# Editing a nanobody against the ribonuclease P protein

The target is the protein component of bacterial ribonuclease P: MKLHKEFQYVYNKGKNQHSQSVVLFFLPQPGVRKVGFTATKKLGNAVKRNRAKRRLRALFCEYSDSFKDGTYVFVAKAAIFDAPFEKLTNDFNKVLSRAKTLT

The starting nanobody, numbered sequentially like the target, is: ELQLVESGGGLVQAGGSLTVSCAASGDVSGINYMGWSRQAPGKERELVAEIGSGGETDYADTVKGRFTISRDNAKNTLYLQMNSLKPEDTAMYYCAAITGPTIEDIDEHWGQGTQVTVSG

A model of the two together, with the target as the first chain:
């Protein structure tokens, strides 16, 4: 519940960056490192949405570079299932770079 | 149910200007983000411009300085002013919205598109 409230605030107030397969909502916050993963409703039922979140989490874990302090919310879009992994990685890198989250 | 309808596309000579519009109707209260994407024949759909709930804008590098996104909240209408148009801007232009009052309710909606063709 408390974690949901923090992600809701970032959804309402943070900067957003969009790509074909992923959306990033980011709010810079000194001394904070929080990451959440979700999926759009149109992606499907709970099983499909949980699979999409796992793919996002895997992409995030492969990103070993330092991240700027703040709260991150990654949202999977339906394209996450249909795109090659290379495209997903490029989309992920694009939203992180455009949000200026990489150090 | 949220509906998005694009209009204002057409044929324009290189160097010209055009404004496309996206009218949102139906369940508009939950719109958090709106944006424009485009798809040229044989290419993937690419993000062109976006505007957040607080009015923050961002643009693809290929259109920066030439395109301006704006939103009229009273009319629930999104605009894309396109200046200094180039033949490579030729594409079907789609309006998108991210909706949902909470992060758990987030969803994405698309319009049908409006064709912009830049000749010369």
């Amino acid at each position: 519940m408390k974690l949901h409230k923090e992600f809701q605030y970032v959804y309402n107030k943070g900067k957003n960056q969009h790509s074909q397969s992923v959306v990033l909502f980011f709010l810079p916050q000194p001394g904070v490192r929080k990451v959440g993963f979700t999926a759009t409703k149109k992606l499907g039922n709970a099983v499909k949405r949980n699979r999409a979140k796992r793919r996002l989490r895997a992409l995030f874990c492969e990103y070993s570079d330092s991240f700027k302090d703040g709260t991150y919310v990654f949202v999977a879009k339906a394209a996450i299932f249909d795109a090659p992994f290379e495209k997903l990685t490029n989309d992920f890198n694009k939203v992180l770079s455009r949000a200026k989250t990489l150090t | 149910e949220l509906q998005l309808v694009e209009s204002g596309g057409g044929l324009v000579q290189a160097g010209g200007s055009l404004t496309v519009s996206c009218a949102a109707s139906g369940d508009v209260s939950g719109i958090n983000y709106m944006g424009w994407s485009r798809q040229a024949p044989g290419k993937e759909r690419e993000l062109v411009a976006e505007i957040g709930s607080g009015g923050e804008t961002d643009y693809a590098d290929t259109v920066k300085g030439r395109f301006t996104i704006s939103r009229d909240n009273a009319k629930n209408t999104l605009y894309l002013q396109m200046n200094s148009l180039k033949p490579e801007d030729t594409a079907m232009y789609y309006c998108a919205a991210i909706t949902g009052p909470t992060i758990e309710d987030i969803d994405e909606h698309w319009g049908q598109g409006t064709q912009v063709t830049v000749s010369g």

All structures and binding effects described here are computed predictions, and none is an experimental measurement.

## Y33W and E56R

What happens when the binder takes Y33W in CDR1 and E56R in CDR2?

Prediction: The pair is predicted to stabilize the complex. The starting design cannot be placed reliably on the target, but this mutant can. Its W33 rests against target strand residues N16 and H18, while its R56 lies along target K13 and hydrogen-bonds to that residue's backbone. The broader ring and the long hydrogen-bond donor may both help, though their effects cannot be separated. This mutant becomes the incumbent, the best design so far and the base for further edits.

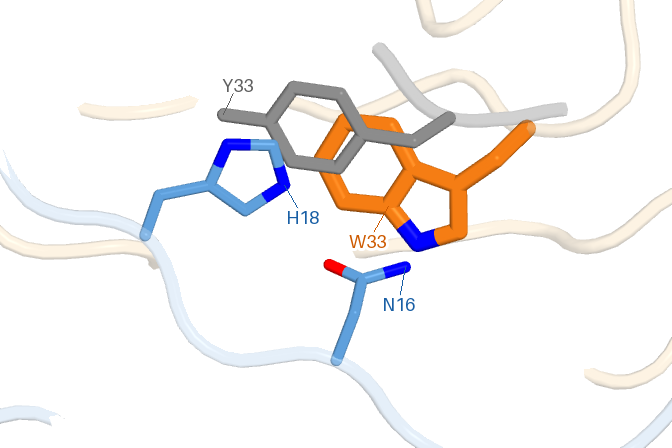
Y33W is shown with target N16 and H18, with the old side chain in gray, the new one in orange and target residues in blue. Throughout, dashed lines are the polar contacts of just the one model drawn; the text goes by what most predictions agree on, which may be fewer bonds.

## I98L

Does it matter if I98L moves a side-chain branch in the binder's CDR3?

Prediction: I98L is predicted to destabilize the complex. The incumbent's I98 sits against target Y11, H18 and F25, whereas the mutant has no dependable binding geometry. Leucine is similarly hydrophobic, so this ring-lined patch probably selects for shape. I98 stays.

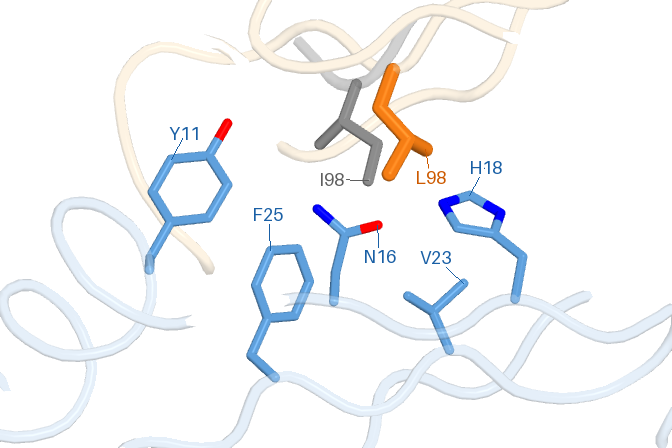
I98L is shown among target Y11, N16, H18, V23 and F25.

## D58N

What follows when D58N removes a negative charge from the binder's CDR2?

Prediction: The edit is predicted to destabilize the complex. Binder D58 forms a salt bridge with target K15, while N58 only grazes that lysine. Because the two side chains are close in size, the lost charge pairing is the likely cause. The incumbent is retained.

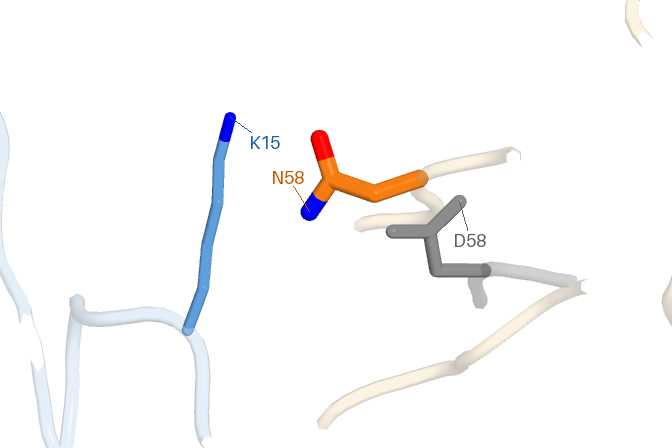
D58N appears beside target K15.

## I98W, T99M and E108Y

How does the binder fare with three larger CDR3 residues, from I98W, T99M and E108Y?

Prediction: Together they are predicted to destabilize the complex severely. In the incumbent, I98 meets target Y11, H18 and F25, and the T99 backbone hydrogen-bonds to Y11. Binder E108 has hydrogen bonds to target H18 and K42 and a salt bridge to K77. The mutant cannot be positioned with confidence, perhaps through crowding, loss of the acid, or both. None of these edits is kept.

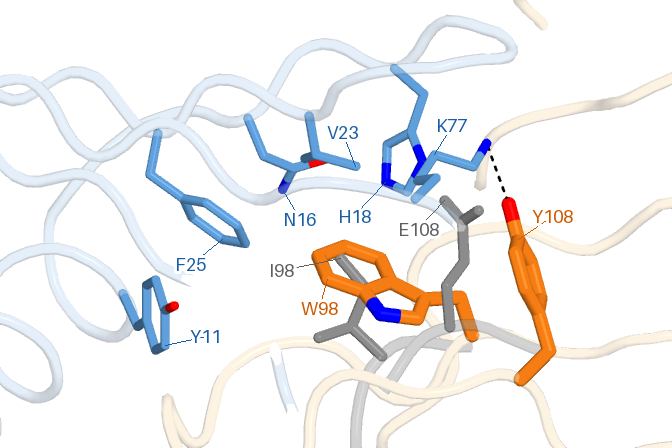
I98W and E108Y are drawn with target Y11, N16, H18, V23, F25 and K77.

## N32W and I106M

What comes of pairing N32W in the binder's CDR1 with I106M in CDR3?

Prediction: This combination is predicted to destabilize the complex. Binder W32 keeps the contact N32 has with target Y11, adds a hydrogen bond to it and reaches F25. Binder M106 still meets target Y11, F25 and V75 and adds T40, but lacks the backbone hydrogen bond of I106 to K41.

The binder shifts, its E104 takes up a backbone bond to K41, and its I98 leaves Y11 and F25. The new contacts may come at the expense of better-fitting ones. The incumbent stands.

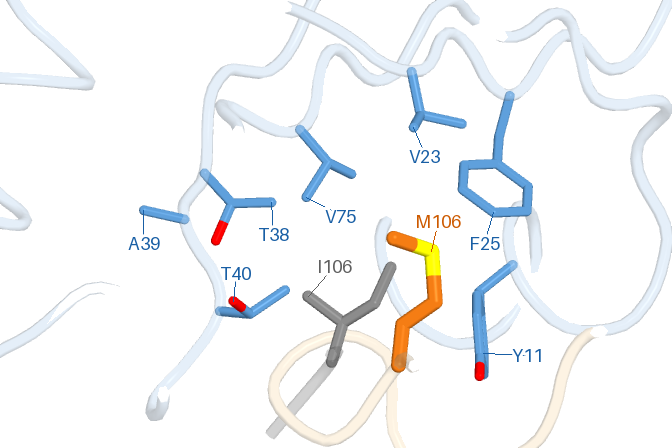
I106M is shown with target Y11, V23, F25, T38, A39, T40 and V75.

## N32S and E104D

Suppose N32S and E104D shorten two binder side chains: how does the complex respond?

Prediction: The edits are predicted to destabilize it greatly. The incumbent's N32 touches target Y11 and its E104 touches target L3, but no reliable arrangement emerges for the mutant. Shorter side chains may fail to reach those partners, though neither edit is tested alone. Both are dropped.

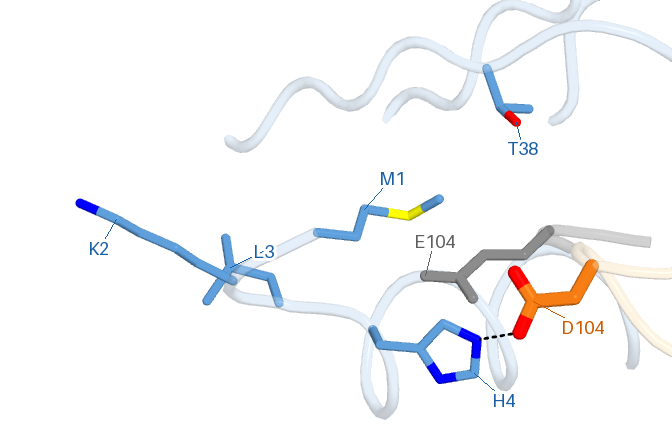
E104D appears with target M1, K2, L3, H4 and T38.

## P101H, D107P and E108L

What do P101H, D107P and E108L do together in the binder's CDR3?

Prediction: They are predicted to destabilize the complex sharply. In the incumbent, the P101 backbone hydrogen-bonds to target Q8, D107 lies against K41 and K42, and E108 pairs with K77. The mutant's placement is uncertain. Removing two acids beside these target lysines is plausibly costly, and relocating a proline may also reshape the loop. The incumbent is unchanged.

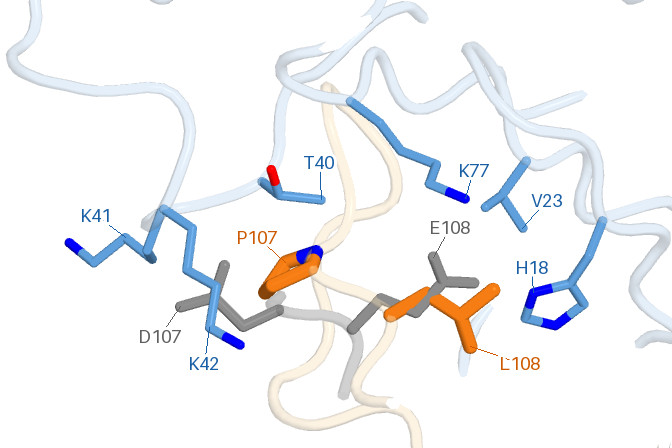
E108L and D107P are overlaid on the incumbent's pose, with target H18, V23, T40, K41, K42 and K77.

## N32K, D58N and P101K

What if N32K, D58N and P101K shift all three binder loops toward positive charge?

Prediction: This set is predicted to stabilize the complex. The binder settles into a different position, with K32 against target Y11, as N32 was. Binder N58 meets target R98 in place of K15, and K101 only brushes Q8, Y11 and N12, without the backbone bond P101 made to Q8.

Elsewhere, binder E50 gains a salt bridge to target R98, R45 reaches target Q20, and E108 hydrogen-bonds to the backbone of target A78. Binder W33 loses target N16, E44 loses its salt bridge to target K94, and R56 loses its bond to target K13.

D58N is unfavorable alone, so its cost seems to be offset or removed in this setting. No single edit can take the credit, and all three enter the incumbent.

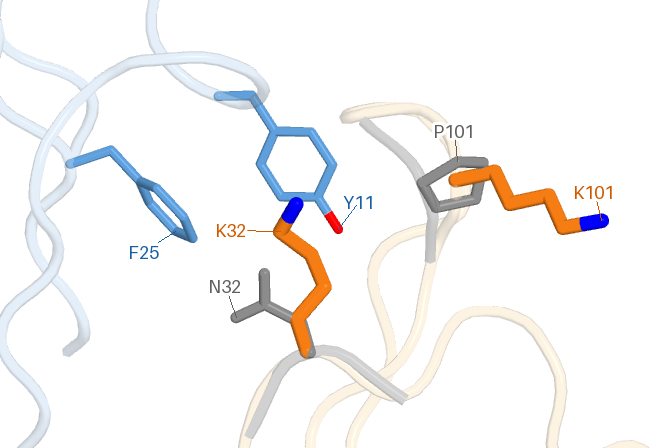
N32K and P101K are shown with target Y11 and F25, with the earlier binder superimposed on the mutant's pose.

## T102Y

How does T102Y, which puts an aromatic ring in the binder's CDR3, affect the complex?

Prediction: T102Y is predicted to stabilize it. Binder T102 only skims target Q8 and Y11, whereas Y102 lies against Q8 on the target helix. Binder L47 also gains contact with target H18. The flat ring probably covers the glutamine better than a short threonine can. Y102 is carried forward.

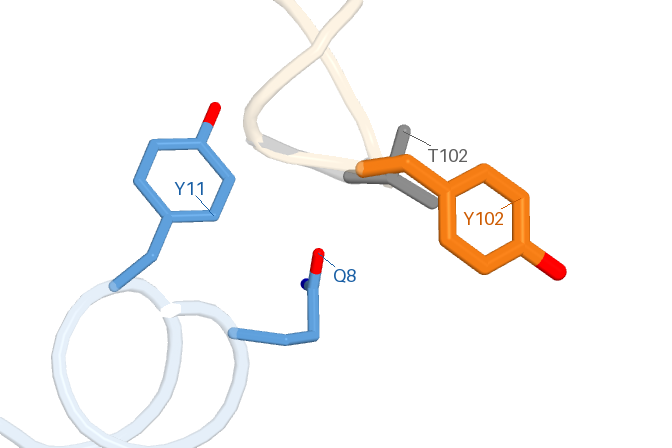
T102Y is drawn beside target Q8 and Y11.

## I103L

What does the isomer swap I103L do in the binder's CDR3?

Prediction: Stability is predicted to stay about the same. Binder I103 contacts target Q8, Y11 and T38. L103 keeps Y11, T38 and the backbone hydrogen bond to Q8, and trades packing against Q8 for F7 and V73. Binder L47 loses target H18. Unlike position 98, this site appears to accept either shape, and the incumbent keeps I103.

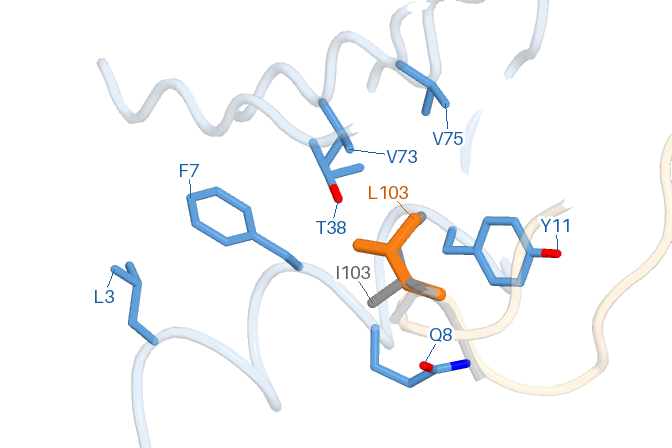
I103L is shown among target L3, F7, Q8, Y11, T38, V73 and V75.

## G52S, G54S and I103L

Does the answer change when G52S and G54S in the binder's CDR2 accompany I103L?

Prediction: The trio is predicted to neither stabilize nor destabilize the complex appreciably. Positions 52 and 54 make no lasting target contact as glycine or serine, which may explain the tolerance. Binder L103 again reaches target F7 and V73, and binder K32 gains a hydrogen bond to the backbone of target Y11, without evident net benefit. The edits are not adopted.

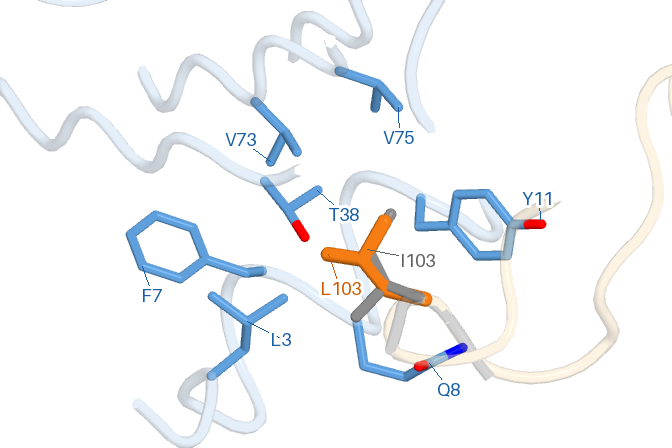
This mutant's I103L edit appears with target L3, F7, Q8, Y11, T38, V73 and V75.

## E108R

What is the effect of E108R, a charge reversal in the binder's CDR3?

Prediction: This single edit is predicted to destabilize the complex severely. Binder E108 lies against target K42 and K77 and hydrogen-bonds to the A78 backbone. With arginine there, no convincing bound arrangement is found. A long, positive side chain is probably repelled by the lysines and may also crowd them. E108 stays.

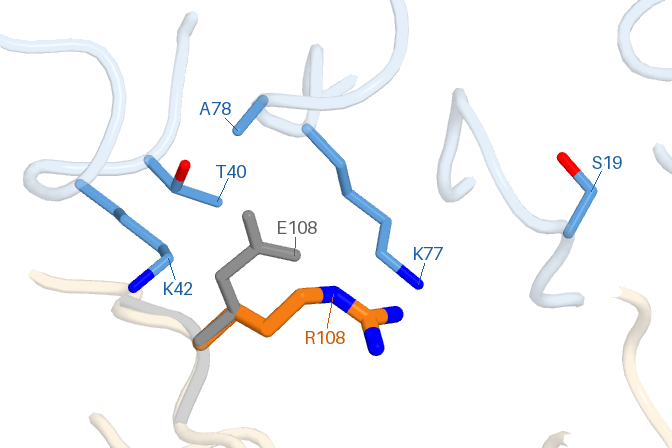
E108R is overlaid on the incumbent's pose, with target S19, T40, K42, K77 and A78.

## G52S and I103L

How does the binder do with G52S and I103L while G54 is left alone?

Prediction: The pair is predicted to leave stability essentially unchanged. Binder S52, like the glycine, has no persistent partner on the target. Binder L103 keeps the backbone bond to target Q8 and nestles among L3, F7, Y11, T38 and V73. Touching additional hydrophobic residues evidently need not improve the fit, and the incumbent remains.

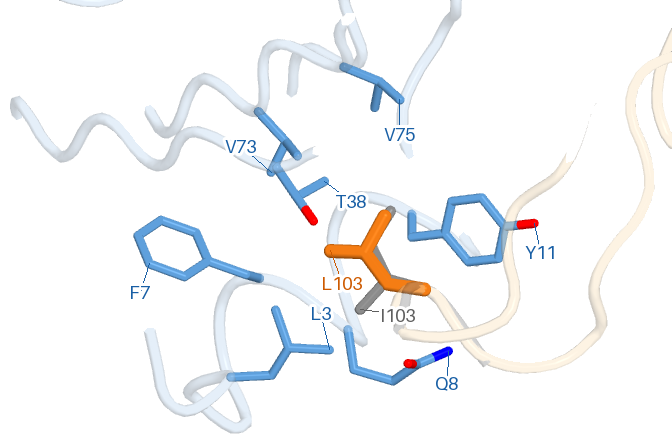
I103L is drawn with target L3, F7, Q8, Y11, T38, V73 and V75.

## W33L, E104Y and E108D

What happens when the binder combines W33L, E104Y and E108D?

Prediction: These edits are predicted to destabilize the complex greatly. The incumbent's W33 leans on target H18, its E104 lightly brushes Q8, K41 and R49, and its E108 reaches K42, K77 and A78. The mutant has no well-defined position. Losing the tryptophan ring and shortening the acid at 108 are plausible causes, though the new tyrosine could contribute. All three edits are discarded.

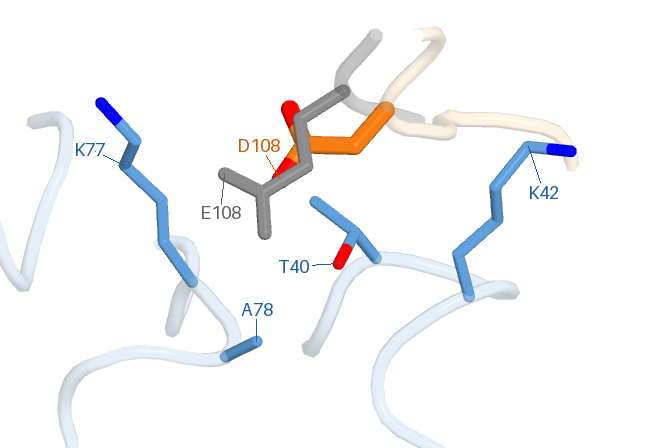
E108D appears with target T40, K42, K77 and A78.

## T99S

What does removing a methyl group from the binder's CDR3 with T99S do?

Prediction: T99S is predicted to stabilize the complex. Both residues make only glancing contact with target Y11, so the local contacts do not explain the result. Elsewhere, binder K32 gains hydrogen bonds with target Y11 and N16 and contact with F25. Binder R45 and L47 lose target Q20 and H18, and binder D107 loses a bond to the backbone of target K41. The smaller residue may let the neighboring loops settle differently. S99 joins the incumbent.

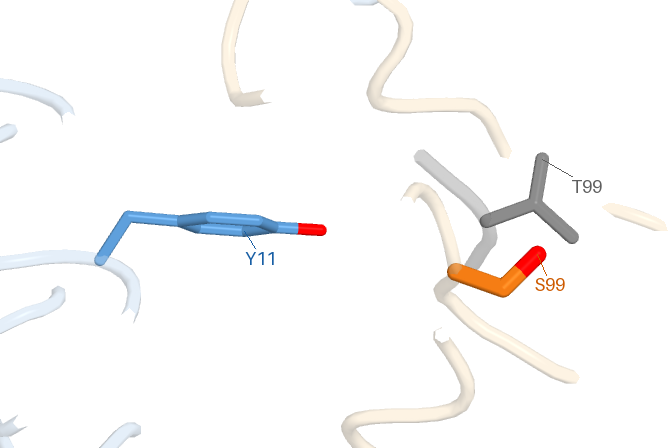
T99S is shown beside target Y11.

## S53D

How does the complex respond when S53D adds an acid to the binder's CDR2?

Prediction: The edit is predicted to have little or no effect on stability. Binder S53 and D53 both lie against target K15 and hydrogen-bond to the backbone and side chain of N16. No salt bridge to K15 appears, so the charge seems to add little to what serine provides. The incumbent keeps S53.

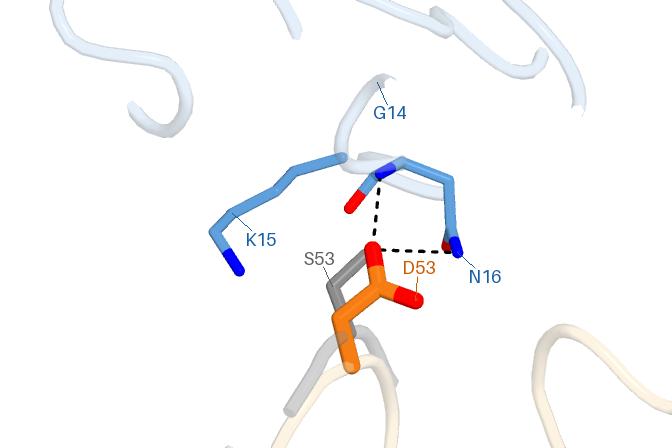
S53D is drawn with target G14, K15 and N16.

## W33V and G100R

What if W33V shrinks one binder residue while G100R enlarges another?

Prediction: The two are predicted to destabilize the complex sharply. In the incumbent, W33 covers target H18 and the G100 backbone hydrogen-bonds to target Y11. Where the mutant would sit is unclear. Valine may be too small to cover the histidine, and arginine may not fit where glycine does, but the effects are not separated. Neither edit is kept.

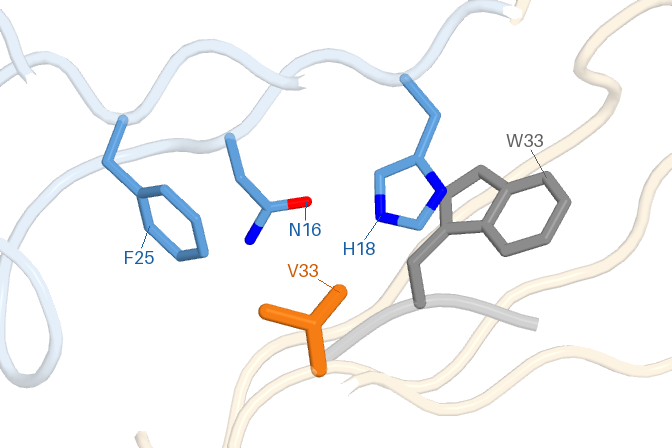
W33V appears with target N16, H18 and F25.

## E108D

What does E108D do alone, shortening the binder's side chain while keeping its charge?

Prediction: On its own, E108D is predicted to destabilize the complex. Binder D108 retains the salt bridge to target K77 but loses the backbone hydrogen bond to K42. The backbone bond with target K41 passes from binder I106 to E104, and contact with target V75 passes from I106 to I103, which no longer rests against target Q8. The shorter acid may pull the loop out of position to reach K77. E108 is retained.

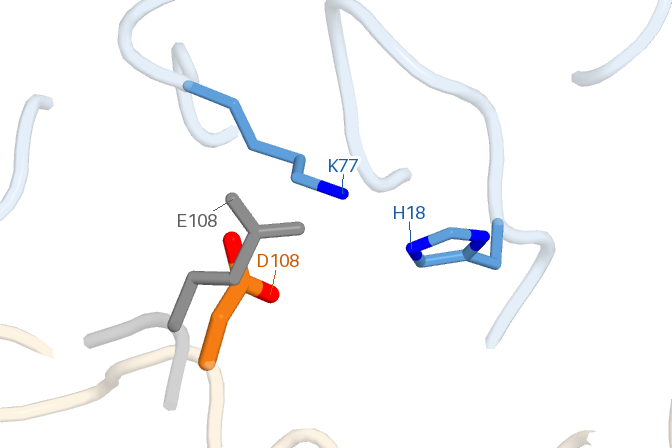
E108D is shown with target H18 and K77.

## The resulting design

The best design overall is the T99S mutant, which also carries N32K, Y33W, E56R, D58N, P101K and T102Y. Its interface is modelled with confidence, and its complex is predicted to be far more stable than that of the starting nanobody.

Its sequence is: ELQLVESGGGLVQAGGSLTVSCAASGDVSGIKWMGWSRQAPGKERELVAEIGSGGRTNYADTVKGRFTISRDNAKNTLYLQMNSLKPEDTAMYYCAAISGKYIEDIDEHWGQGTQVTVSG

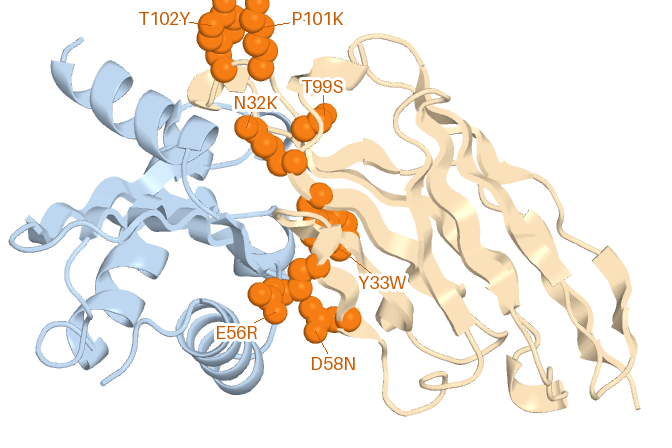
The whole final complex is shown with the target in pale blue, the binder in pale orange and side chains that differ from the start as orange spheres.

## What does this target want from a binder?

The predictions favor a CDR3 that lays branched hydrophobic side chains across the target's helix and strands. Binder I98 meets target H18 and V23, I103 meets F7, Q8, Y11 and T38, and I106 meets Y11, F25 and V75. Leucine is tolerated at 103 but disfavored at 98. Serine at 99 and tyrosine at 102 are each preferred to threonine, and the loop's backbone supplies hydrogen bonds to target Q8, Y11, K41 and K42.

The target's lysines favor acidic partners. Binder D105 pairs with target K41, D107 lies against K41 and K42, and E108 pairs with K77, where both the charge and the length of glutamate appear to matter. Outside CDR3, the modelled interface uses binder K32 against target Y11 and F25, the large W33 ring on H18, a small hydrogen-bonding residue at 53 beside N16, and acidic E50 opposite target R98.

The predictions argue most directly against reversing or shortening binder E108 and reshaping I98. Replacing W33 with an aliphatic residue or adding bulk at 98 through 100 also looks risky, although that evidence comes only from combined edits. Extra contacts alone do not ensure a better predicted complex, particularly when they displace existing ones.